The target was a DUF306 domain-containing protein from Altererythrobacter sp. Root672.

Target sequence: MLPAVALSLAASLSACATSSSSEGGGPALTGTEWHLDHFESSDDSIGTIRPKPDEVYTLTLNPDGNITMQLSCNRGGGQWTSADYRKDRGSIELKMGFSSMAACPPGNFDNLTMRLPNVRTFVIQDGKLHLNLMMDAGNYVWRPK

Starting minibinder sequence: MIEIFKETDDGMEFRLDGVDYSLKRSGDNYLLIDEDGEVLRIPADYISNLADLVRVIRRSRAQ

A model of the two together, with the target as the first chain:
């Protein structure tokens, strides 16, 4: 007659993972051709907005302060600055300077250049660039290519 | 480099780097039309002088 007492030892998992941010492994803010993946609204009733399959939006922040953009079938440019900038996060200001005016098919981001000047901060996380709008209105999420 | 043919209250016709342009004011924007009819929109507060305009045109051509 032996009573089997199975009682678990709760091993406390100390998840002190010192994650070395892989800053050397992720894309740089500047010089990367960023491709728009989606917009994430802070309004849950709007949620996530994605480019249509035939829409391509790109953004390159050049080290000289210039912006290069593809805007569906159009192109654009402007200037960017950052007053407080670390490798993977900081402030950012975007100023739209020009865009071509070809008649692209109607898209989900036809007003992108009107909204990008309202971006205030950026974060690079999990290899993606997040451009955060003022007033916590949402963020544009970009993947490298 | 730049050669101005005509200047009016609402626009300018000129040649830059061998290409002819027409610039017109439209509300809060300039519309820049090249000799092939391609149109570039430039916010009016983005350029303050001729040097700014030349810089914009040259950047747009380099892309």
């Amino acid at each position: 007659m032996l009573p089997a007492v199975a009682l678990s030892l709760a091993a406390s998992l100390s998840a002190c993972a010192t994650s070395s941010s892989s800053e050397g492994g992720g894309p740089a803010l500047t010089g990367t051709e960023w491709h728009l993946d989606h917009f994430e609204s802070s309004d849950d009733s709007i949620g996530t907005i994605r480019p249509k399959p035939d829409e391509v939006y790109t953004l390159t922040l050049n080290p000289d302060g210039n912006i290069t953009m593809q805007l569906s079938c159009n192109r654009g440019g402007g200037q960017w600055t950052s007053a407080d900038y670390r490798k993977d996060r900081g402030s950012i200001e975007l100023k739209m300077g020009f865009s071509s005016m070809a008649a692209c098919p109607p898209g989900n981001f036809d007003n992108l250049t009107m909204r990008l000047p309202n971006v205030r901060t950026f974060v690079i996380q999990d290899g993606k660039l997040h451009l955060n709008l003022m007033m916590d209105a949402g963020n544009y999420v970009w993947r490298p290519k | 480099m730049i050669e101005i043919f005509k200047e009016t209250d609402d626009g300018m016709e000129f040649r830059l780097d061998g290409v002819d342009y027409s610039l017109k004011r439209s509300g809060d924007n300039y519309l820049l039309i090249d000799e092939d009819g391609e149109v570039l929109r430039i916010p009016a507060d983005y350029i303050s002088n001729l040097a700014d305009l030349v810089r914009v045109i040259r950047r747009s051509r380099a892309q």

All structures and outcomes here were predicted by computer, not measured in an experiment.

## Mutant 1

Binder Leu40 was changed to Gln and Val56 to Asp. Both had rested against target Phe98, and Leu40 also against target Ser100. The pair rendered the binder far less potent in prediction than its parent sequence, the starting design, which was kept. No reliable complex emerged, plausibly because polar side chains made poor partners for an aromatic ring.

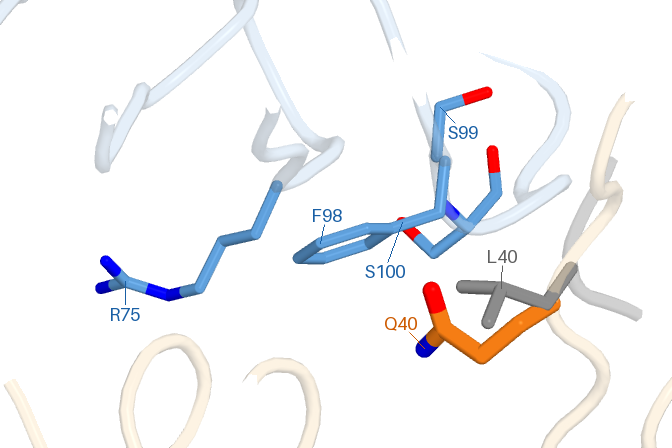
Leu40 (gray) to Gln (orange), with target Arg75, Phe98, Ser99 and Ser100 in blue. These views use one predicted model apiece and draw its polar contacts as dashes; the discussion ignores those that don't recur across predictions.

## Mutant 2

This mutant combined Arg41 to Tyr, Asp45 to Glu, Arg59 to Ser and Arg61 to Ser. Arg41 had hydrogen-bonded to target Ser99, and Arg59 to target Asn66; Asp45 grazed target Lys95, and Arg61 had no lasting contact. Predicted binding went down sharply, and the parent sequence stayed. Without a dependable bound structure, the cause remained unclear.

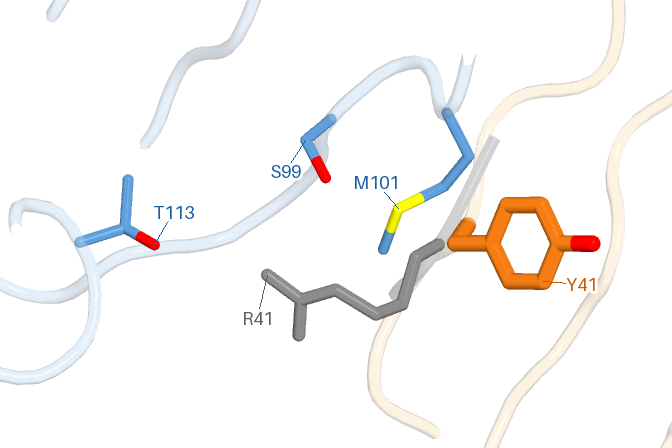
Arg41 to Tyr, with target Ser99, Met101 and Thr113.

## Mutant 3

Arg59 to His, on the binder's helix, replaced a residue that had touched and hydrogen-bonded to target Asn66. So altered, the binder was predicted to bind more readily and became the parent sequence. His59 lay against target Asn66, Gly77, Gly78 and Phe98 and hydrogen-bonded to the backbone of Ile67. A compact ring probably suited the shallow surface over the glycines, which lack side chains.

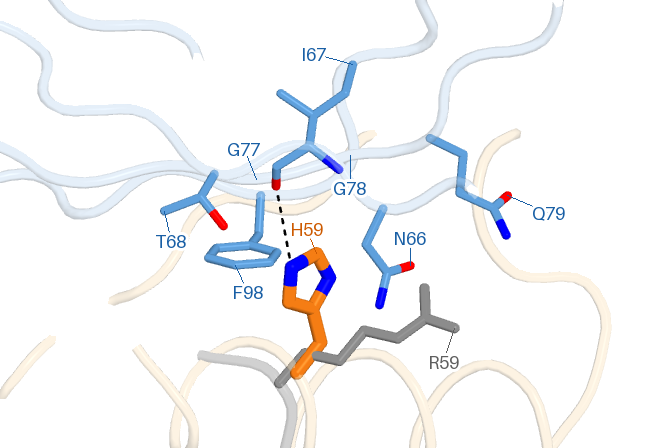
Arg59 to His, with target Asn66, Ile67, Gly77, Gly78 and Phe98.

## Mutant 4

The mutations were Arg41 to Phe, Ile42 to Pro, Pro43 to Val and Tyr46 to Thr. Arg41 had paired backbones with target Ser99, Ile42 and Pro43 lay by target Gly97, and Tyr46 covered target Gln79 and Lys95 through Gly97. I read the prediction as a large loss for binding, and the set was dropped. The binder could not be placed reliably. Proline at 42 may have distorted the pairing strand, though it was never tested alone.

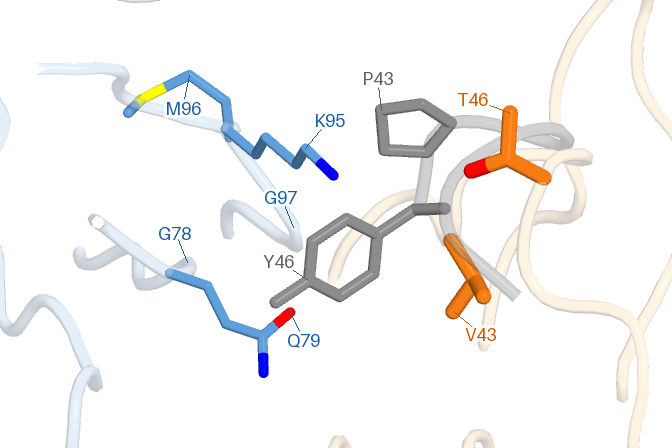
Tyr46 to Thr and Pro43 to Val, laid onto the parent's pose, with target Gln79, Lys95, Met96 and Gly97.

## Mutant 5

Leu31 to Gln, Glu38 to Leu, Arg41 to Thr and Ile42 to Met came together. Leu31 and Arg41 had touched target Met101, Glu38 formed a salt bridge with target Arg75, and Ile42 brushed target Gly97 and Phe98. The mutations left the binder far less potent in the model and were discarded. No trustworthy complex formed; losing the charge pair or the nonpolar cover on the methionine could have contributed.

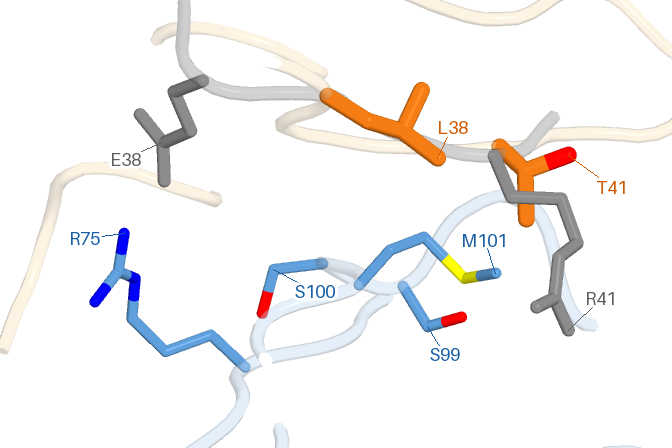
Arg41 to Thr and Glu38 to Leu, with target Arg75, Ser99, Ser100 and Met101.

## Mutant 6

This mutant carried Glu35 to Gln, Val39 to Lys, Leu50 to Asn and Ser60 to Asp. Val39 had paired backbones with target Met101, and Ser60 met target Arg75 and Phe98; the others had no stable contacts. Predicted binding went up, and all four entered the parent sequence.

Asp60 formed a salt bridge with target Arg75, while binder Glu38 lost its own. Lys39 still touched target Met101 without the backbone bond, and binder Gln63 gained a hydrogen bond to target Thr68. The new charge pair may have helped, but its effect was not isolated.

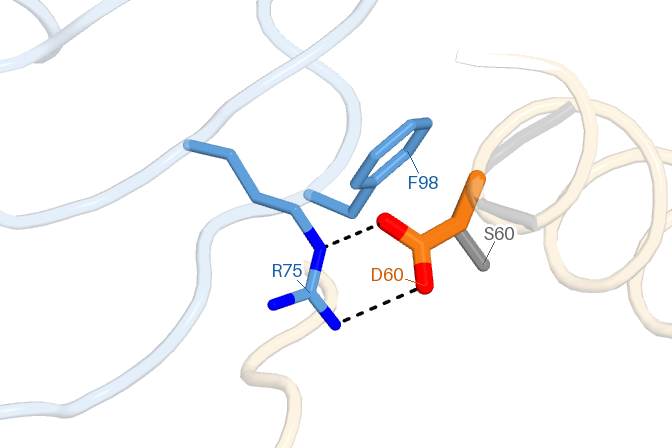
Ser60 to Asp, with target Arg75 and Phe98.

## Mutant 7

Next came Lys39 to Trp, Arg41 to Ser, Tyr46 to Trp and Asp60 to Glu. The old residues' target partners had included Met101, Ser99, Lys95 through Gly97, and Arg75, respectively. The binder was now expected to bind far less readily, so the parent sequence stood. The tryptophans may have been too bulky, but there was no convincing complex to inspect.

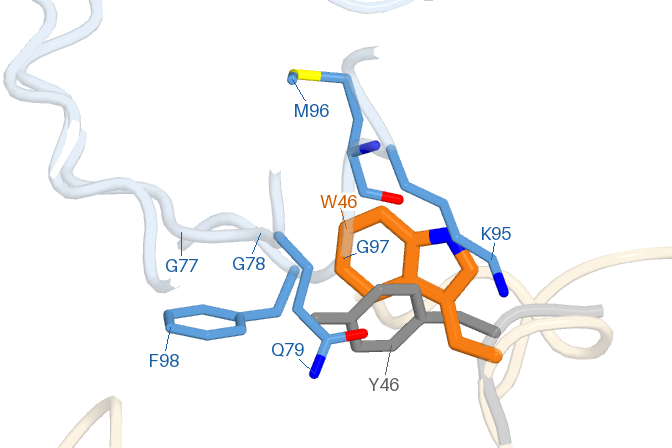
Tyr46 to Trp, laid onto the parent's pose, with target Gly78, Gln79 and Lys95 through Phe98.

## Mutant 8

Tyr46 to Gln was paired with His59 to Leu. Tyr46 had spanned target Gly78, Gln79 and Lys95 through Gly97, while His59 covered target Gly77 and Gly78 and bonded to Ile67. As I saw it, this was a predicted loss for binding, and neither was kept. Gln46 reached only target Gly97. Leu59 touched target Asn66, Thr68 and Phe98 but gave up the glycines and the hydrogen bond. Flat rings seemed to cover this surface better.

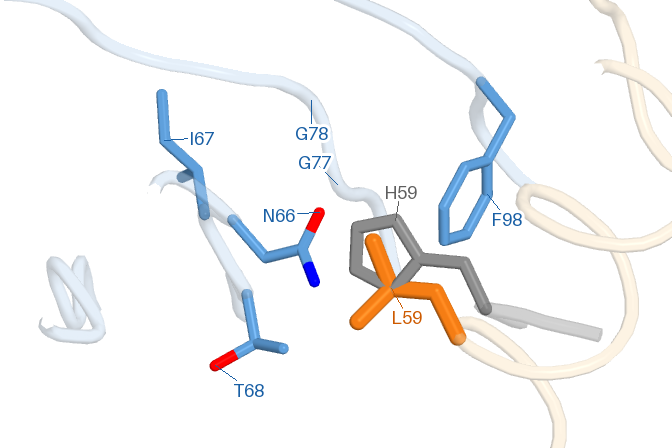
His59 to Leu, with target Asn66, Ile67, Thr68, Gly77, Gly78 and Phe98.

## Mutant 9

Gly11 to Ser altered a position in the binder's second strand with no persistent target contact. It left predicted potency about equal, and the parent sequence was retained. Ser11 made no lasting contact either, which probably explained the indifference.

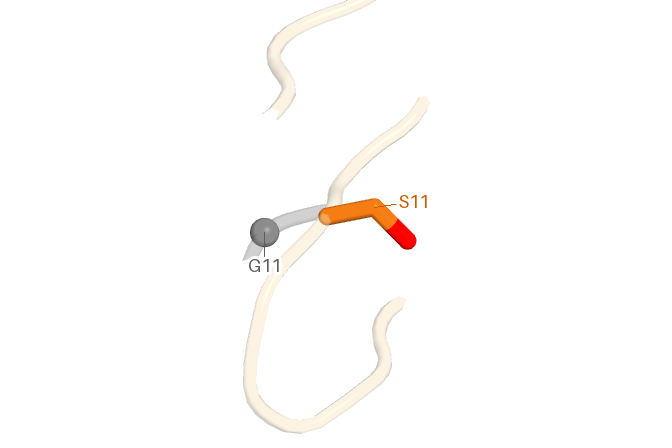
Gly11 to Ser, with no target residue near enough to draw.

## Mutant 10

The mutations were Tyr46 to Trp, Val56 to Leu, Asp60 to Met and Gln63 to Thr. On the target, Tyr46 had covered the patch around Met96, Val56 touched Phe98, Asp60 paired with Arg75, and Gln63 bonded to Thr68 and Gly76. Computed binding fell steeply, and none was carried forward. No credible pose remained. Methionine could not supply the salt bridge, and the larger residues at 46 and 56 may have crowded the interface.

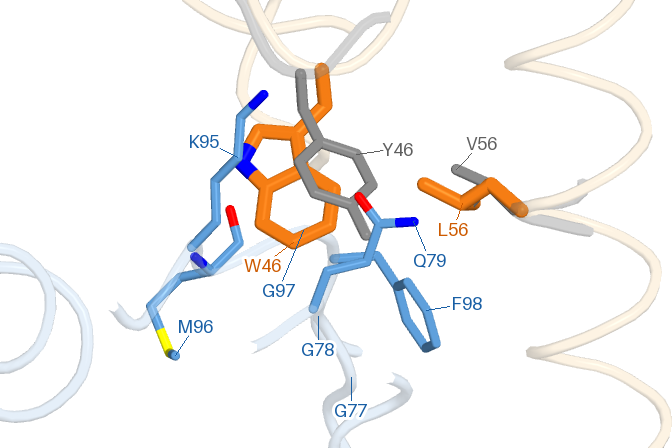
Tyr46 to Trp and Val56 to Leu, laid onto the parent's pose, with target Gly77 through Gln79 and Lys95 through Phe98.

## Mutant 11

This mutant joined Leu40 to Phe, Arg41 to Ala, Tyr46 to Glu and Val56 to Thr. Leu40 and Val56 had flanked target Phe98, Arg41 paired with target Ser99, and Tyr46 lay across target Lys95 through Gly97. The modelled binder bound far less readily and was set aside. Its placement was uncertain, perhaps because packing was disturbed at several sites at once.

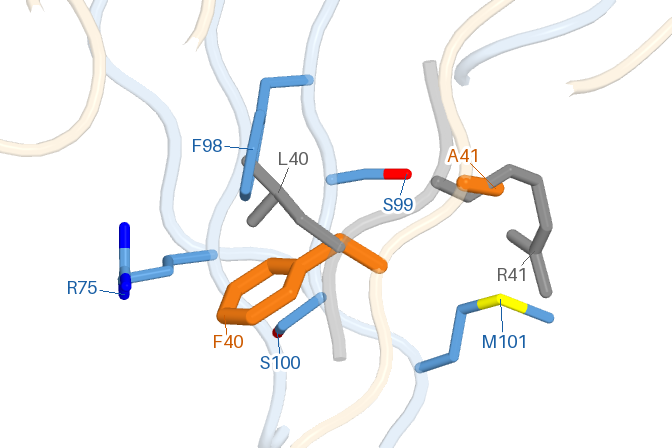
Leu40 to Phe and Arg41 to Ala, with target Arg75 and Phe98 through Met101.

## Mutant 12

Leu31 to Ala, Lys39 to Arg, Leu40 to Ile and Tyr46 to Arg were tried together. Leu31 and Lys39 had touched target Met101, Leu40 target Phe98 through Ser100, and Tyr46 the patch around target Met96. I took the result as a large predicted loss, leaving the parent sequence unchanged. Removing the aromatic ring was one possible cause, but no reliable structure could confirm it.

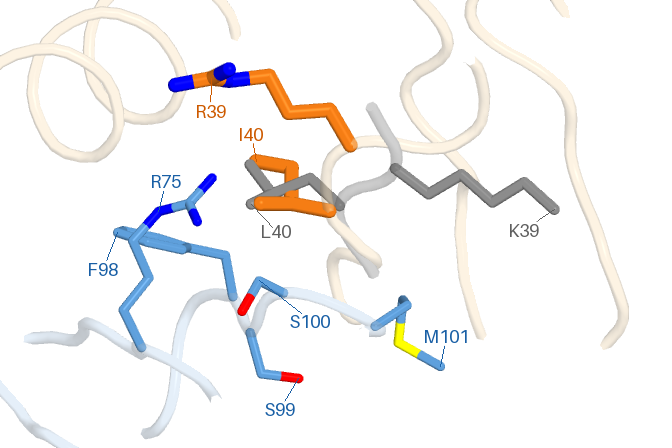
Leu40 to Ile and Lys39 to Arg, with target Arg75 and Phe98 through Met101.

## Mutant 13

Gln63 to Tyr changed the binder's C-terminal residue, which had hydrogen-bonded to target Thr68 and the backbone of Gly76. It made the binder less potent in prediction and was not kept. Tyr63 touched target Thr68 and Arg75 and bonded to the backbone of Met69, while binder His59 slipped off target Gly78. The bulky ring may have fitted this edge less well despite its new contacts.

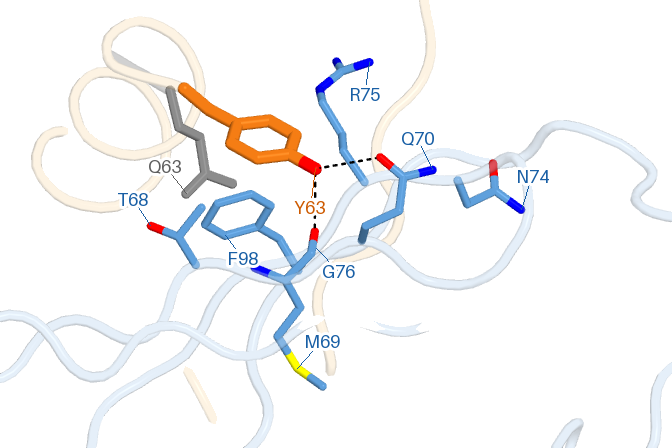
Gln63 to Tyr, with target Thr68, Met69, Arg75 and Gly76.

## Mutant 14

Tyr46 to Phe accompanied Asp60 to Asn. Tyr46 had covered target Gly78, Gln79 and Lys95 through Gly97, and Asp60 had formed the salt bridge with target Arg75. Predicted binding went down, and the parent sequence stayed. Phe46 kept the same contacts, but Asn60 offered the arginine only a hydrogen bond. Binder Gln63 also lost its hydrogen bonds, and His59 its contact with target Gly78. The missing charge was a likely cause, though the missing hydroxyl could not be excluded.

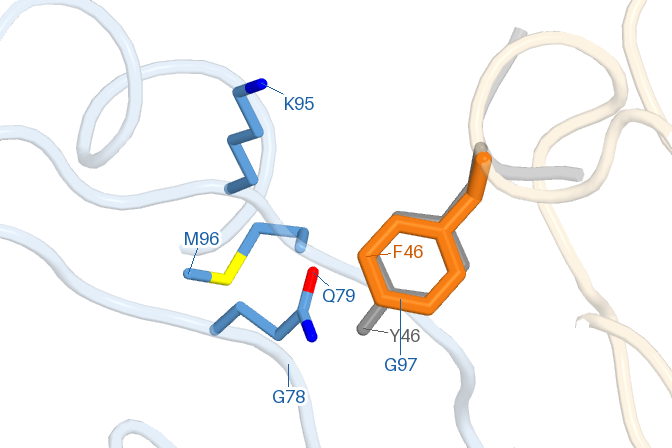
Tyr46 to Phe, with target Gly78, Gln79 and Lys95 through Gly97.

## Mutant 15

Pro43 to Val came with Gln63 to Met. Pro43 had rested on target Gly97, and Gln63 had hydrogen-bonded to target Thr68 and Gly76. With both mutations, the binder was predicted to bind more readily and became the parent sequence.

Val43 made a backbone hydrogen bond with target Gly97, plausibly extending the strand pairing through the amide hydrogen that proline lacks. Met63 traded hydrogen bonds for packing against target Thr68 and Phe98. Either could have supplied the gain. Val43 had also appeared in mutant 4, so a group's loss did not rule out each member.

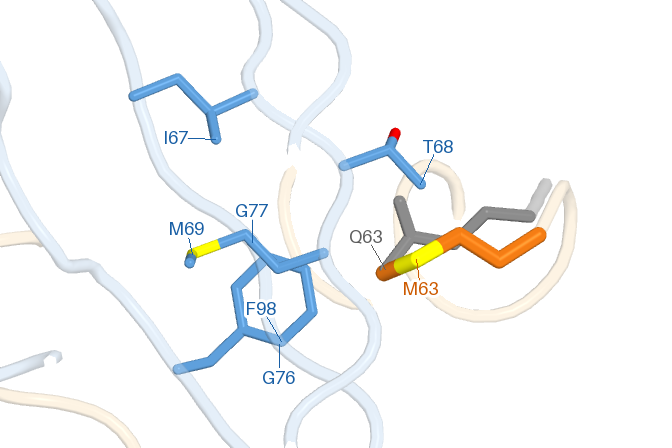
Gln63 to Met, with target Thr68, Gly76 and Phe98.

## Mutant 16

The mutations were Leu40 to Ile, Arg41 to Ala, Tyr46 to His and Arg55 to Asn. On the target, Leu40 had touched Phe98 and Ser99, Arg41 bonded to Ser99, and Arg55 grazed Gln79; Tyr46 covered its usual patch and now also bonded to the Gly78 backbone. To my eye, this was a loss for modelled binding, and the set was dropped.

Ile40 held the leucine's contacts, and Ala41 kept the backbone pairing, though not the additional bond to target Ser99. Asn55 made no lasting contact, and His46 reached only target Gly97. That shrunken footprint at 46 seemed the likeliest cause.

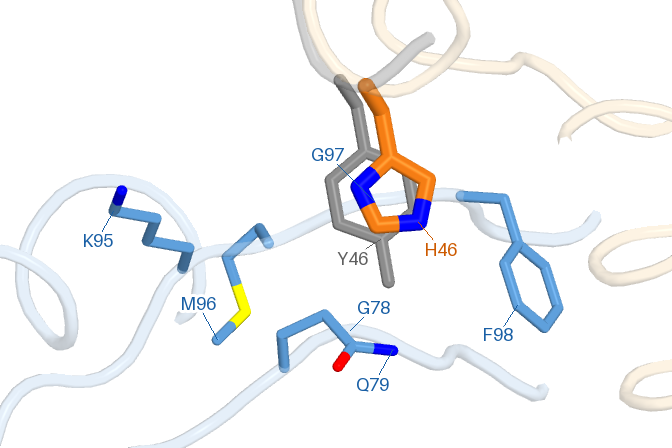
Tyr46 to His, with target Gly78, Gln79 and Lys95 through Phe98.

## Mutant 17

Tyr46 to Leu was made alone, replacing the residue that had bonded to target Gly78 and covered Gln79 and Lys95 through Gly97. It rendered the binder far less potent in prediction, and the parent sequence was kept. Leu46 touched only target Gly97, and a new contact between binder Met63 and target Gly76 did not compensate. Hydrophobicity alone apparently could not replace tyrosine's reach, flat face and hydroxyl.

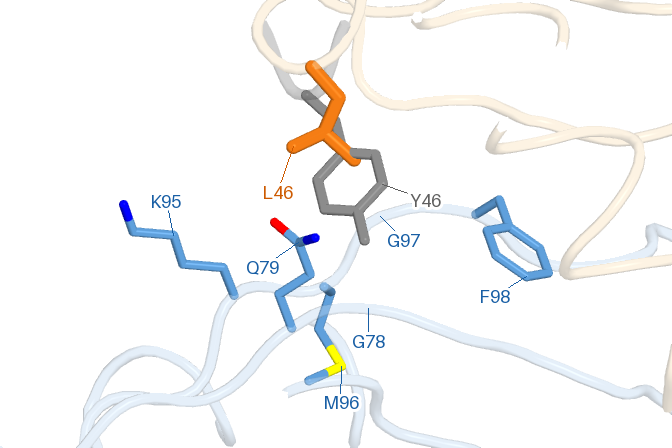
Tyr46 to Leu, with target Gly78, Gln79 and Lys95 through Phe98.

## The resulting design

Mutant 15 was the best overall, with predicted binding far better than at the start. It carried Glu35 to Gln, Val39 to Lys, Pro43 to Val, Leu50 to Asn, Arg59 to His, Ser60 to Asp and Gln63 to Met.

Final sequence: MIEIFKETDDGMEFRLDGVDYSLKRSGDNYLLIDQDGEKLRIVADYISNNADLVRVIRHDRAM

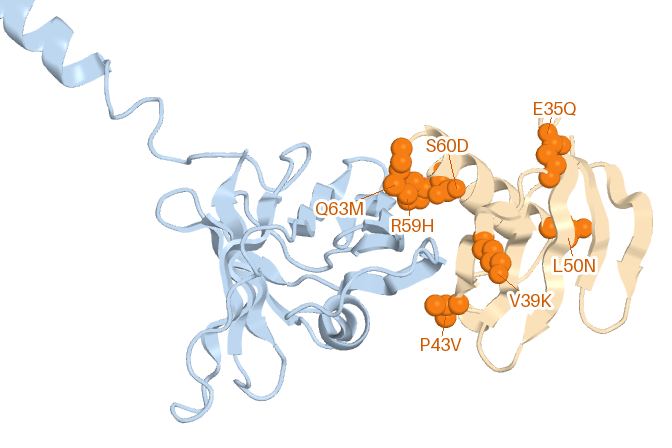
The final complex, with the target pale blue, the binder pale orange and side chains that differ from the start as orange spheres.

The predictions favored a binder strand whose backbone paired with target Ser99 and Gly97 through Arg41 and Val43, with binder Leu31, Lys39 and Arg41 covering target Met101. They favored nonpolar side chains around target Phe98, supplied by binder Leu40, Val56 and Met63. Single mutations gave the clearest support to two rings able to hydrogen-bond: Tyr46, lying across target Gly78, Gln79 and Lys95 through Gly97, and His59, beside target Asn66, Ile67 and Gly77. Aspartate at 60, facing target Arg75, also appeared favored, though it was only ever changed alongside other residues.

In the binder, the predictions argued against leucine at 46 and tyrosine at 63. Less directly, they argued against other replacements for Tyr46, polar residues at 40 and 56, proline within the pairing strand, and removing the negative charge at 60.